Nanobody mutations at a loop-rich site on Peptidase P60

A loop serine, offering hydrogen bonds amid aromatic side chains, marks the site studied here on Peptidase P60 from Bacillales. The binder is a nanobody, numbered sequentially along its chain, as is the target. Every structure and outcome described is a computational prediction, not a measurement.

Target sequence: MKKQLMIAFVCLLSMVFFTTKSQAASTYNPYSKKKQVTVIAKKYTGVPYRFGGTSTKGFDCSGYVGYVYNKVGKKLPRTASSMYTVSSIVKKPVPGDLVFFKNTYKKGISHVGIFMGNNSFISATSSKGVALVSLSNSYWKPKFAGSGSVIK

Starting nanobody: QVQLVESGGGLVQPGGSLRLSCAASGFPSGFFMVGWYRQAPGKQRELVARFRAGGSPTYADSVKGRFTISGDNAKNTVYLQMNSLKPEDTAVYYCNAELPPDGFYPRPRSYWGQGTQVTVSS

Predicted complex (target, then binder):
Amino acid sequence: MKKQLMIAFVCLLSMVFFTTKSQAASTYNPYSKKKQVTVIAKKYTGVPYRFGGTSTKGFDCSGYVGYVYNKVGKKLPRTASSMYTVSSIVKKPVPGDLVFFKNTYKKGISHVGIFMGNNSFISATSSKGVALVSLSNSYWKPKFAGSGSVIK
Amino acid sequence: QVQLVESGGGLVQPGGSLRLSCAASGFPSGFFMVGWYRQAPGKQRELVARFRAGGSPTYADSVKGRFTISGDNAKNTVYLQMNSLKPEDTAVYYCNAELPPDGFYPRPRSYWGQGTQVTVSS
């Protein structure tokens, strides 16, 4: 009968362990993980463009984004349009959020990059590989289709 | 530097076959759009076959059912299989490739090979 009190006492000791889990949970911050995304994203600057590419031997736009997010434990869908579909749309992105573009090589959502702050994003580009680009760029600005968060 | 080099041209009898190759070097990788064009003496360059990544090939009506465009992305090479060749297929055949636009080059960039001669005669 007093075994329930022993279980409750073990649960109180588990609450002491919750302070250590709270410390681990406080280090698992979506804002901090988005910062990790930006750090990882920069490491692959200059990796060449490859249509269908998903590795450091060459990336396409969504292959690059998927690769970077996989490094922080987030598996994304393969295409820019499917990434858009699963994103929570945000009006003001923070660094690490996704930025989407439409009507590039096809109608609809056709390009994705990672917002880096300062009105800029990083993506796999055909001419320079993985590179930082301004959101004010004359090619990209009229094609901008929104921002989204995929970390919750 | 981006280069396209055609090969596989030559002299063939009517009804014969040739396989043209276009090897790309200096490309970042992955053909966005590739095509074969031809130019007969005294004529303008005309499209023969075109392939867009993620799409189906398109062909000039004069070659439909006889010519097949294909590619090998691992080798950065595009092929044109030409069957049932006719004297009117005699031309210099050119490979064309495009890279997709980006913020540094907002229009597709187009590249051409030097051409390979195909001669169909008895």

That serine, target Ser126, initially hydrogen-bonds with Pro100, Asp102 and Arg109 of the binder's CDR3 loop, while CDR1 rests against target Tyr49, Arg50 and Tyr105. Each step mutates the best design so far and is compared with it.

Step 1 combines F31Y and M33R in CDR1 with F104Y in CDR3. Of the old residues only Phe104 has steady contacts, with target Thr125, Lys128, Ala131 and Val133. The variant ranks worse and is dropped. Its pose is uncertain, and no single mutation can be blamed.

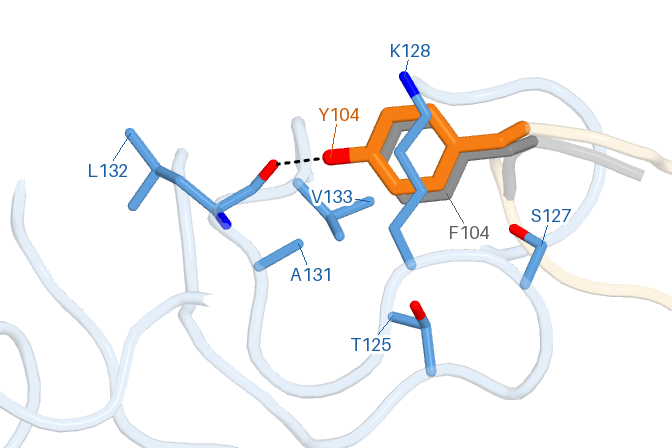
F104Y near target Thr125, Lys128 and Val133, with the old side chain gray, the new one orange and target residues blue. Each close-up shows one of several predicted models, with close polar atoms joined by dashes; the text counts only contacts that most of the models share.

Step 2 makes S29F, Y105S and P108V. Binder Ser29 lies against target Arg50, binder Tyr105 meets target Ser127, and Pro108 has no steady partner. The set is predicted to be tolerated, ranking about the same, and is not kept. No reliable pose shows whether its effects are small or cancel.

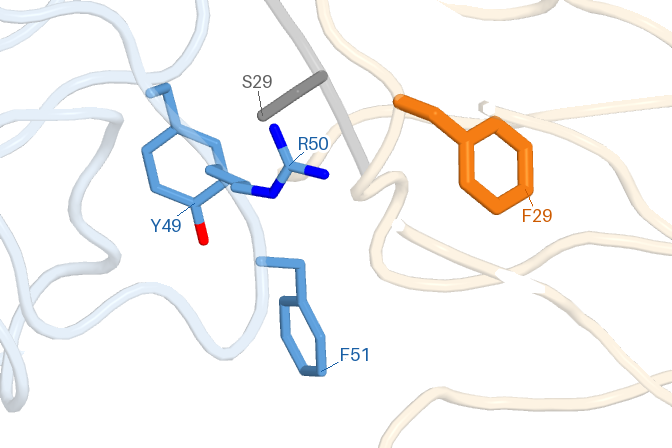
S29F beside target Tyr49, Arg50 and Phe51.

Step 3 pairs M33R, at a position without steady contact, with F104Y, at the ring lying on target Thr125 and Lys128. The pair underperforms in silico and cannot be placed confidently. The loss therefore does not require F31Y.

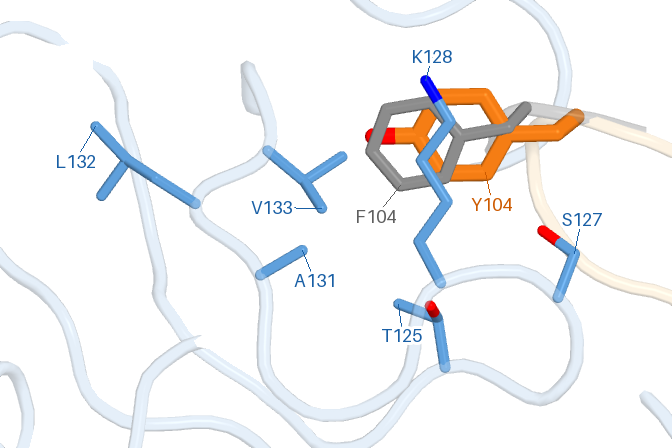
F104Y with target Thr125, Ser127 and Lys128.

Step 4 joins F104Y instead to F31Y, again changing one packed residue and one unengaged one. The predicted effect is negative, with no dependable pose, so the starting design stands. Tyr104, common to the losses so far, may suit this background poorly, but it has not been isolated.

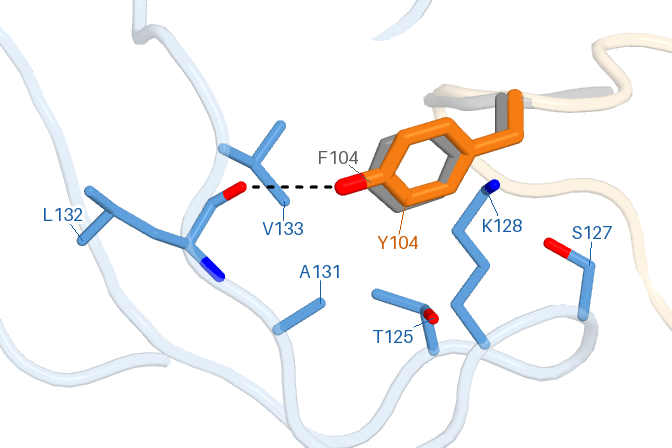
F104Y facing target Lys128, Ala131 and Val133.

Step 5 brings together F31Y, G54A in CDR2, and F104K. Phe31 and Gly54 lack steady contacts, whereas Phe104 covers the patch around target Val133. This design ranks better and is carried forward. The pose shifts: Tyr31 meets target Phe51, Ala54 meets target Arg78, and Lys104 lies on target Ser127. Binder Ser29 gains target Tyr49, and Pro100 gains target Tyr49 and Tyr105. Meanwhile binder Pro28 and Phe32 leave those tyrosines, and Gly103 loses its backbone hydrogen bond to target Asn137. The new seating probably accounts for the gain, which belongs to the mutations jointly.

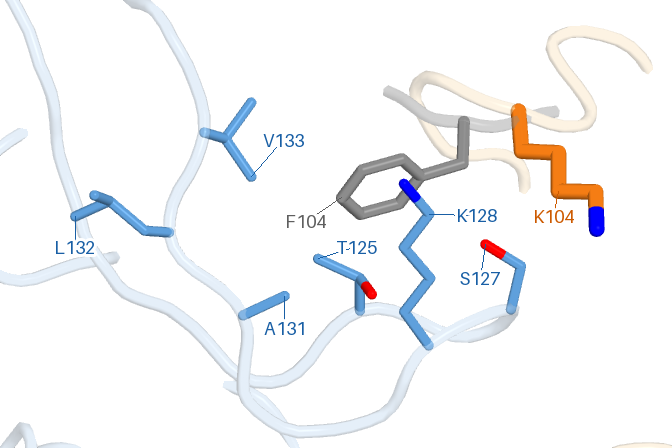
F104K near target Thr125, Ser127 and Lys128.

Step 6 tests P28F at a CDR1 proline now without steady contact. It is predicted to be highly damaging and is discarded. No clear pose emerges, but proline's rigid backbone may help shape the loop.

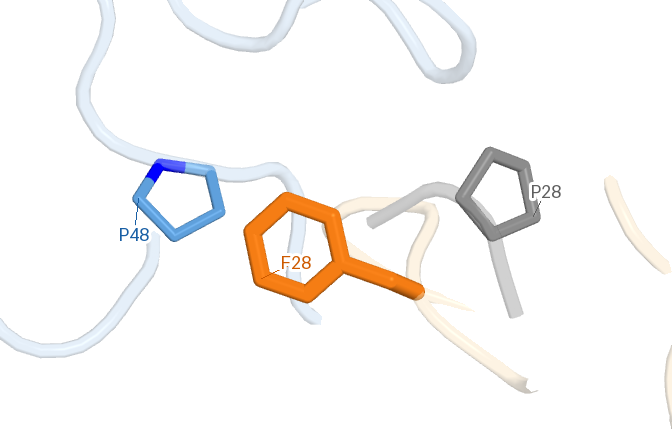
P28F overlaid on the earlier pose, beside target Pro48.

In step 7, S29L replaces the serine resting on target Tyr49. The variant ranks far worse and is set aside. Its placement is unresolved, so contacts do not explain why leucine is costly in this design.

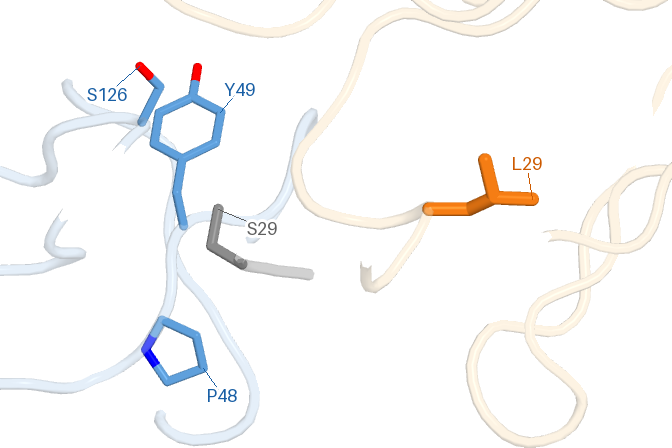
S29L laid onto the earlier pose, near target Pro48, Tyr49 and Ser126.

Step 8 applies P108V alone, at a CDR3 position with no lasting contact. It is predicted to be helpful and joins the best design so far. Val108 packs against target Tyr105, suggesting that its branched, nonpolar side chain usefully covers part of that ring.

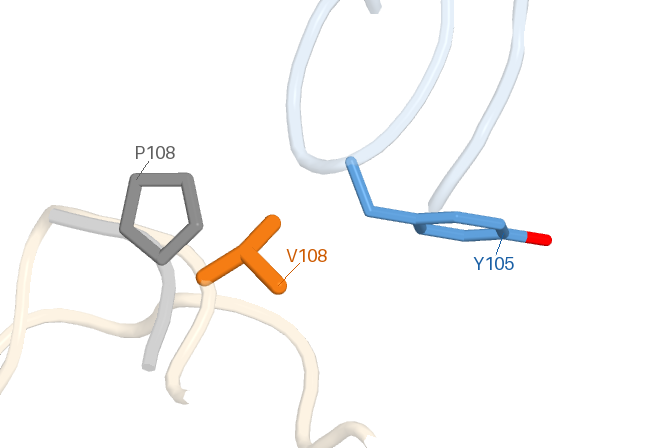
P108V next to target Tyr105.

Step 9 couples P28F with K104Y, changing the CDR1 proline and the lysine that touches target Ser127. The predicted effect is strongly negative, and neither is retained. There is no trustworthy pose. Because P28F was damaging alone, the result says little about Tyr104.

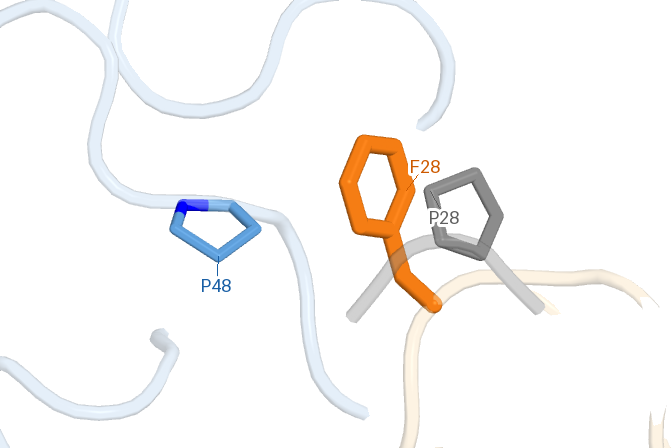
P28F superimposed on the earlier pose, with target Pro48.

Step 10, Y31F, removes the hydroxyl from a tyrosine now lying against target Arg50. The variant underperforms heavily in silico. Although it cannot be positioned reliably, the small chemical difference suggests that the hydroxyl makes an important polar interaction.

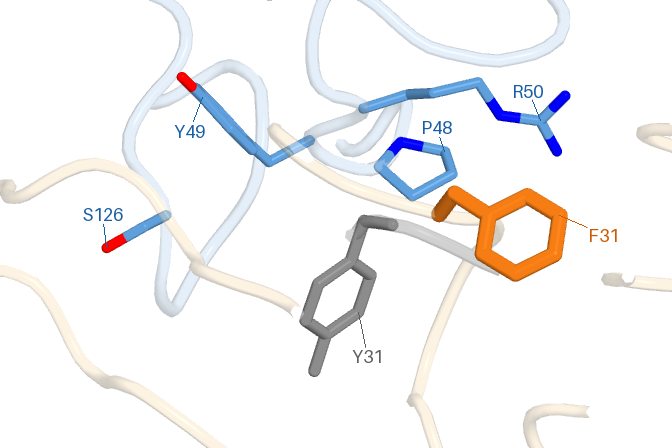
Y31F on the earlier pose, among target Pro48, Tyr49 and Arg50.

Step 11, Y31N, swaps the same ring on target Arg50 for a short amide. This is predicted to be very harmful, so Tyr31 stays. The pose is again uncertain, but polarity alone seems insufficient: the position probably needs the ring's reach and surface too.

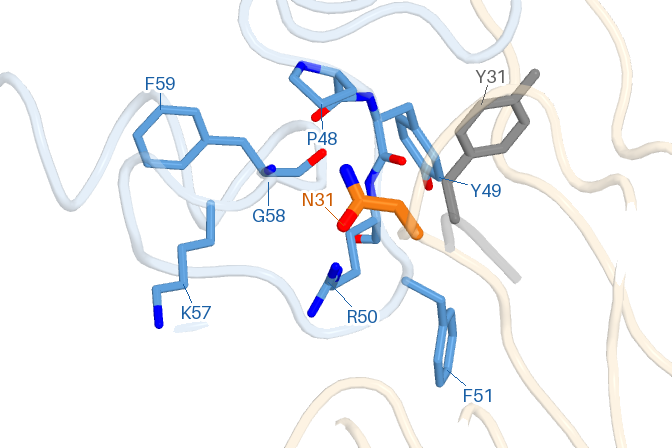
Y31N overlaid on the earlier pose, near target Arg50, Phe51 and Lys57.

Step 12 introduces G30F at a CDR1 glycine that only grazes target Arg50. It ranks worse and is dropped. Phe30 finds no steady partner, so it may restrict the loop's backbone while adding no packing.

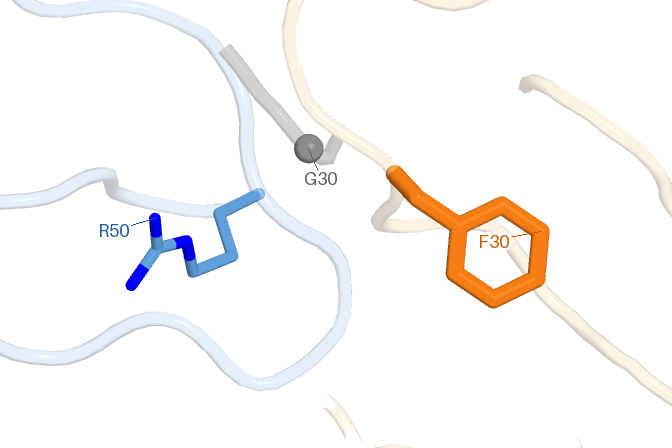
G30F beside target Arg50.

Step 13 makes P101A, trimming a CDR3 proline nestled against target Thr104, Tyr105 and Tyr139. The mutation is predicted to be severely damaging and is not kept. Ala101 retains only Tyr139, and neighbouring Pro100 loses its packing with target Tyr105 and Ser126. The proline ring probably both fills this space and holds its neighbour in place.

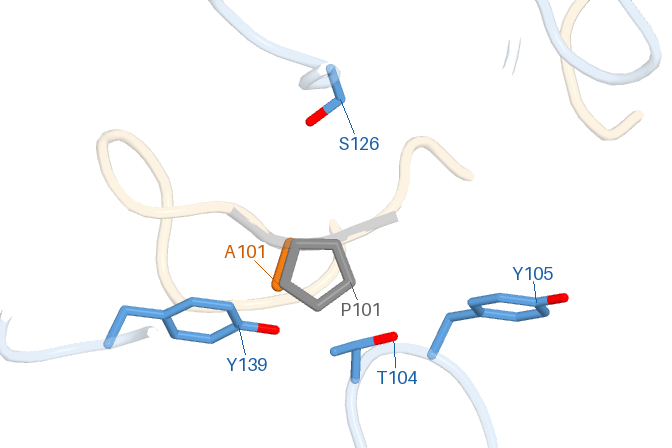
P101A among target Thr104, Tyr105 and Tyr139.

Step 14 combines S29L and K104Y. Ser29 now just brushes target Pro48, Tyr49 and Arg50, and Lys104 rests on target Ser127. In silico the pair outperforms the best design so far by a wide margin, and both are kept. Leu29 has no steady contact, while Tyr104 lies against target Ser127 and Lys128. A ring along the lysine's aliphatic chain is a plausible benefit, but neither mutation is isolated here. Both appeared in earlier losing variants, so their effects seem to depend on the surrounding sequence.

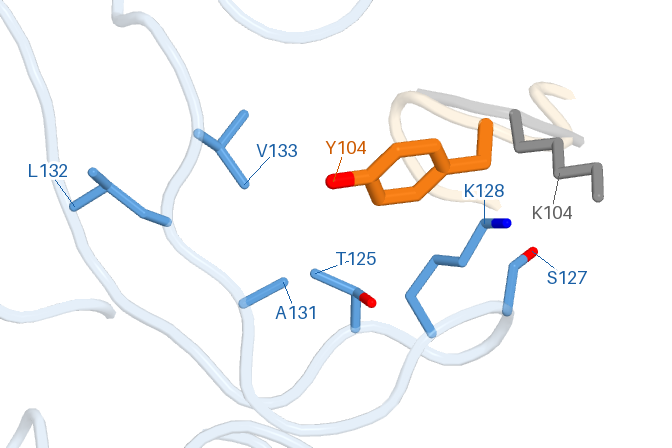
K104Y alongside target Thr125, Ser127 and Lys128.

Step 15 makes G30Y and D102Y. Gly30 lightly contacts target Arg50 and Phe51. Asp102 packs against target Thr125 and Ser127 and hydrogen-bonds to the backbones and side chains of Ser126 and Ser127. The design ranks far worse and is discarded. No pose is dependable, but a bulky tyrosine is unlikely to reproduce the carboxylate's bonds, and replacing Gly30 may add to the cost.

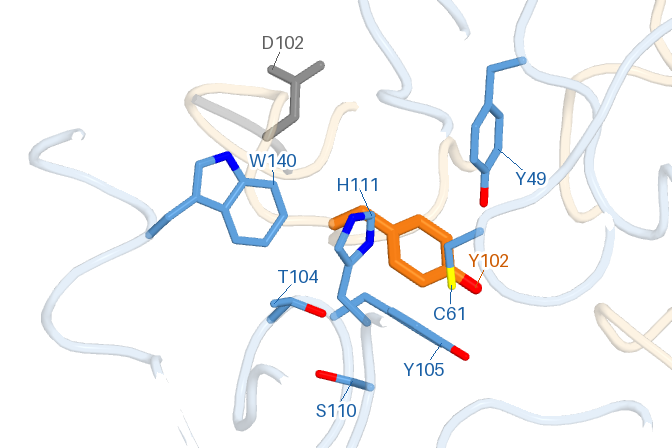
D102Y laid onto the earlier pose, near target Tyr49, Tyr105 and Trp140.

Step 16 introduces F51L in CDR2 with P100I and P106E in CDR3. Binder Phe51 skims the target's own Phe51, Pro100 sits against target Tyr49, Tyr105 and Ser126, and Pro106 meets target Tyr139. The predicted effect is strongly negative, and the set is rejected. Losing the prolines may loosen CDR3, though the uncertain pose and combined changes leave the cause open.

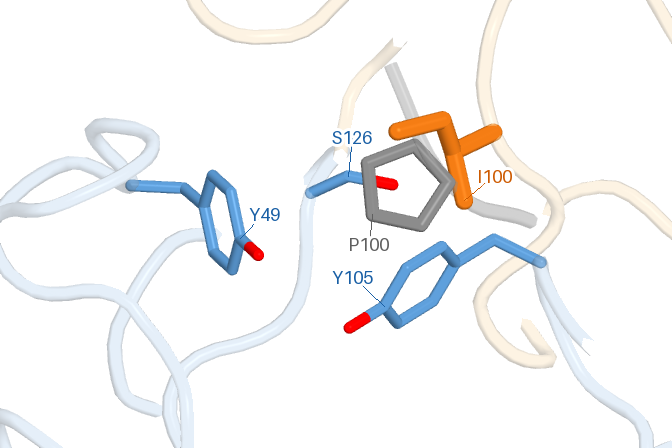
P100I among target Tyr49, Tyr105 and Ser126.

Step 17 tests M33R alone, where the methionine now packs against target Phe51. It is predicted to be advantageous and is carried forward. Arg33 keeps the same partner, so the contacts do not explain the gain, although a cation–π interaction with the ring is possible.

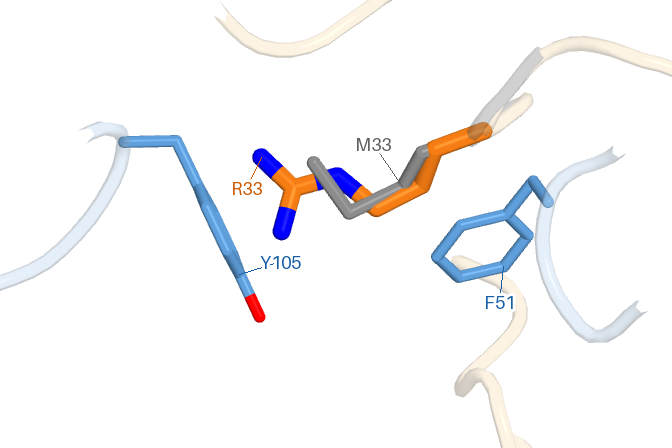
M33R near target Phe51 and Tyr105.

Step 18 makes L99P at a CDR3 leucine lying on target Tyr49. The variant ranks far worse, and leucine stays. No convincing pose results. Proline shortens the side chain and constrains the backbone, either of which could disturb the adjoining contacts.

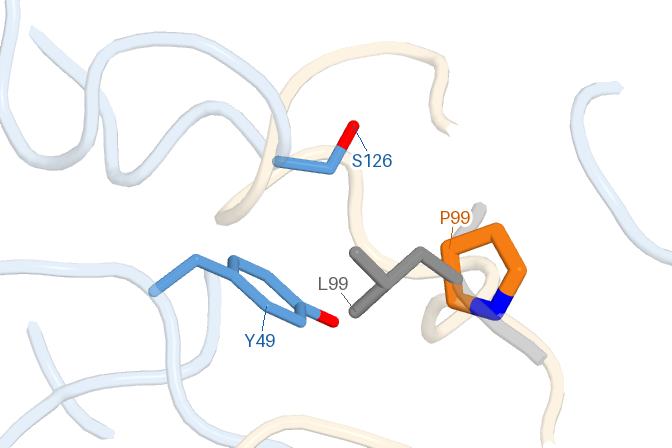
L99P on the earlier pose, beside target Tyr49 and Ser126.

The overall best design is that of step 17, carrying S29L, F31Y, M33R, G54A, F104Y and P108V. It ranks far better than the start, and its interface is predicted with confidence.

Final nanobody: QVQLVESGGGLVQPGGSLRLSCAASGFPLGYFRVGWYRQAPGKQRELVARFRAAGSPTYADSVKGRFTISGDNAKNTVYLQMNSLKPEDTAVYYCNAELPPDGYYPRVRSYWGQGTQVTVSS

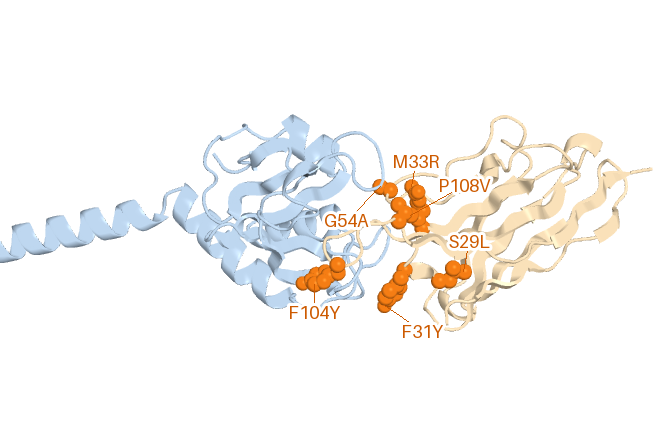
The final complex, with the target pale blue, the binder pale orange and side chains that differ from the start as orange spheres.

The predictions favor a CDR3 that combines hydrogen bonding to target Ser126 and Ser127 with nonpolar packing on the nearby tyrosines. Binder Asp102 and Arg109 supply the polar side chains, while Leu99, Pro100, Pro101 and Pro106 cover target Tyr49, Tyr105 and Tyr139. Valine is preferred to proline at binder position 108, and Tyr104, introduced together with Leu29, lies along target Ser127 and Lys128.

In CDR1 they favor tyrosine at position 31, where it packs against target Pro48 and Arg50, pairs backbone to backbone with target Phe51, and hydrogen-bonds through its hydroxyl to the backbone of target Lys57. Binder Arg33 and Ala53 contact target Phe51, and the small Ala54 meets target Arg78. They disfavor phenylalanine at binder positions 28 and 30, phenylalanine or asparagine at 31, proline at 99, alanine at 101, and the tested combinations that replace Asp102 or the other contacting CDR3 prolines.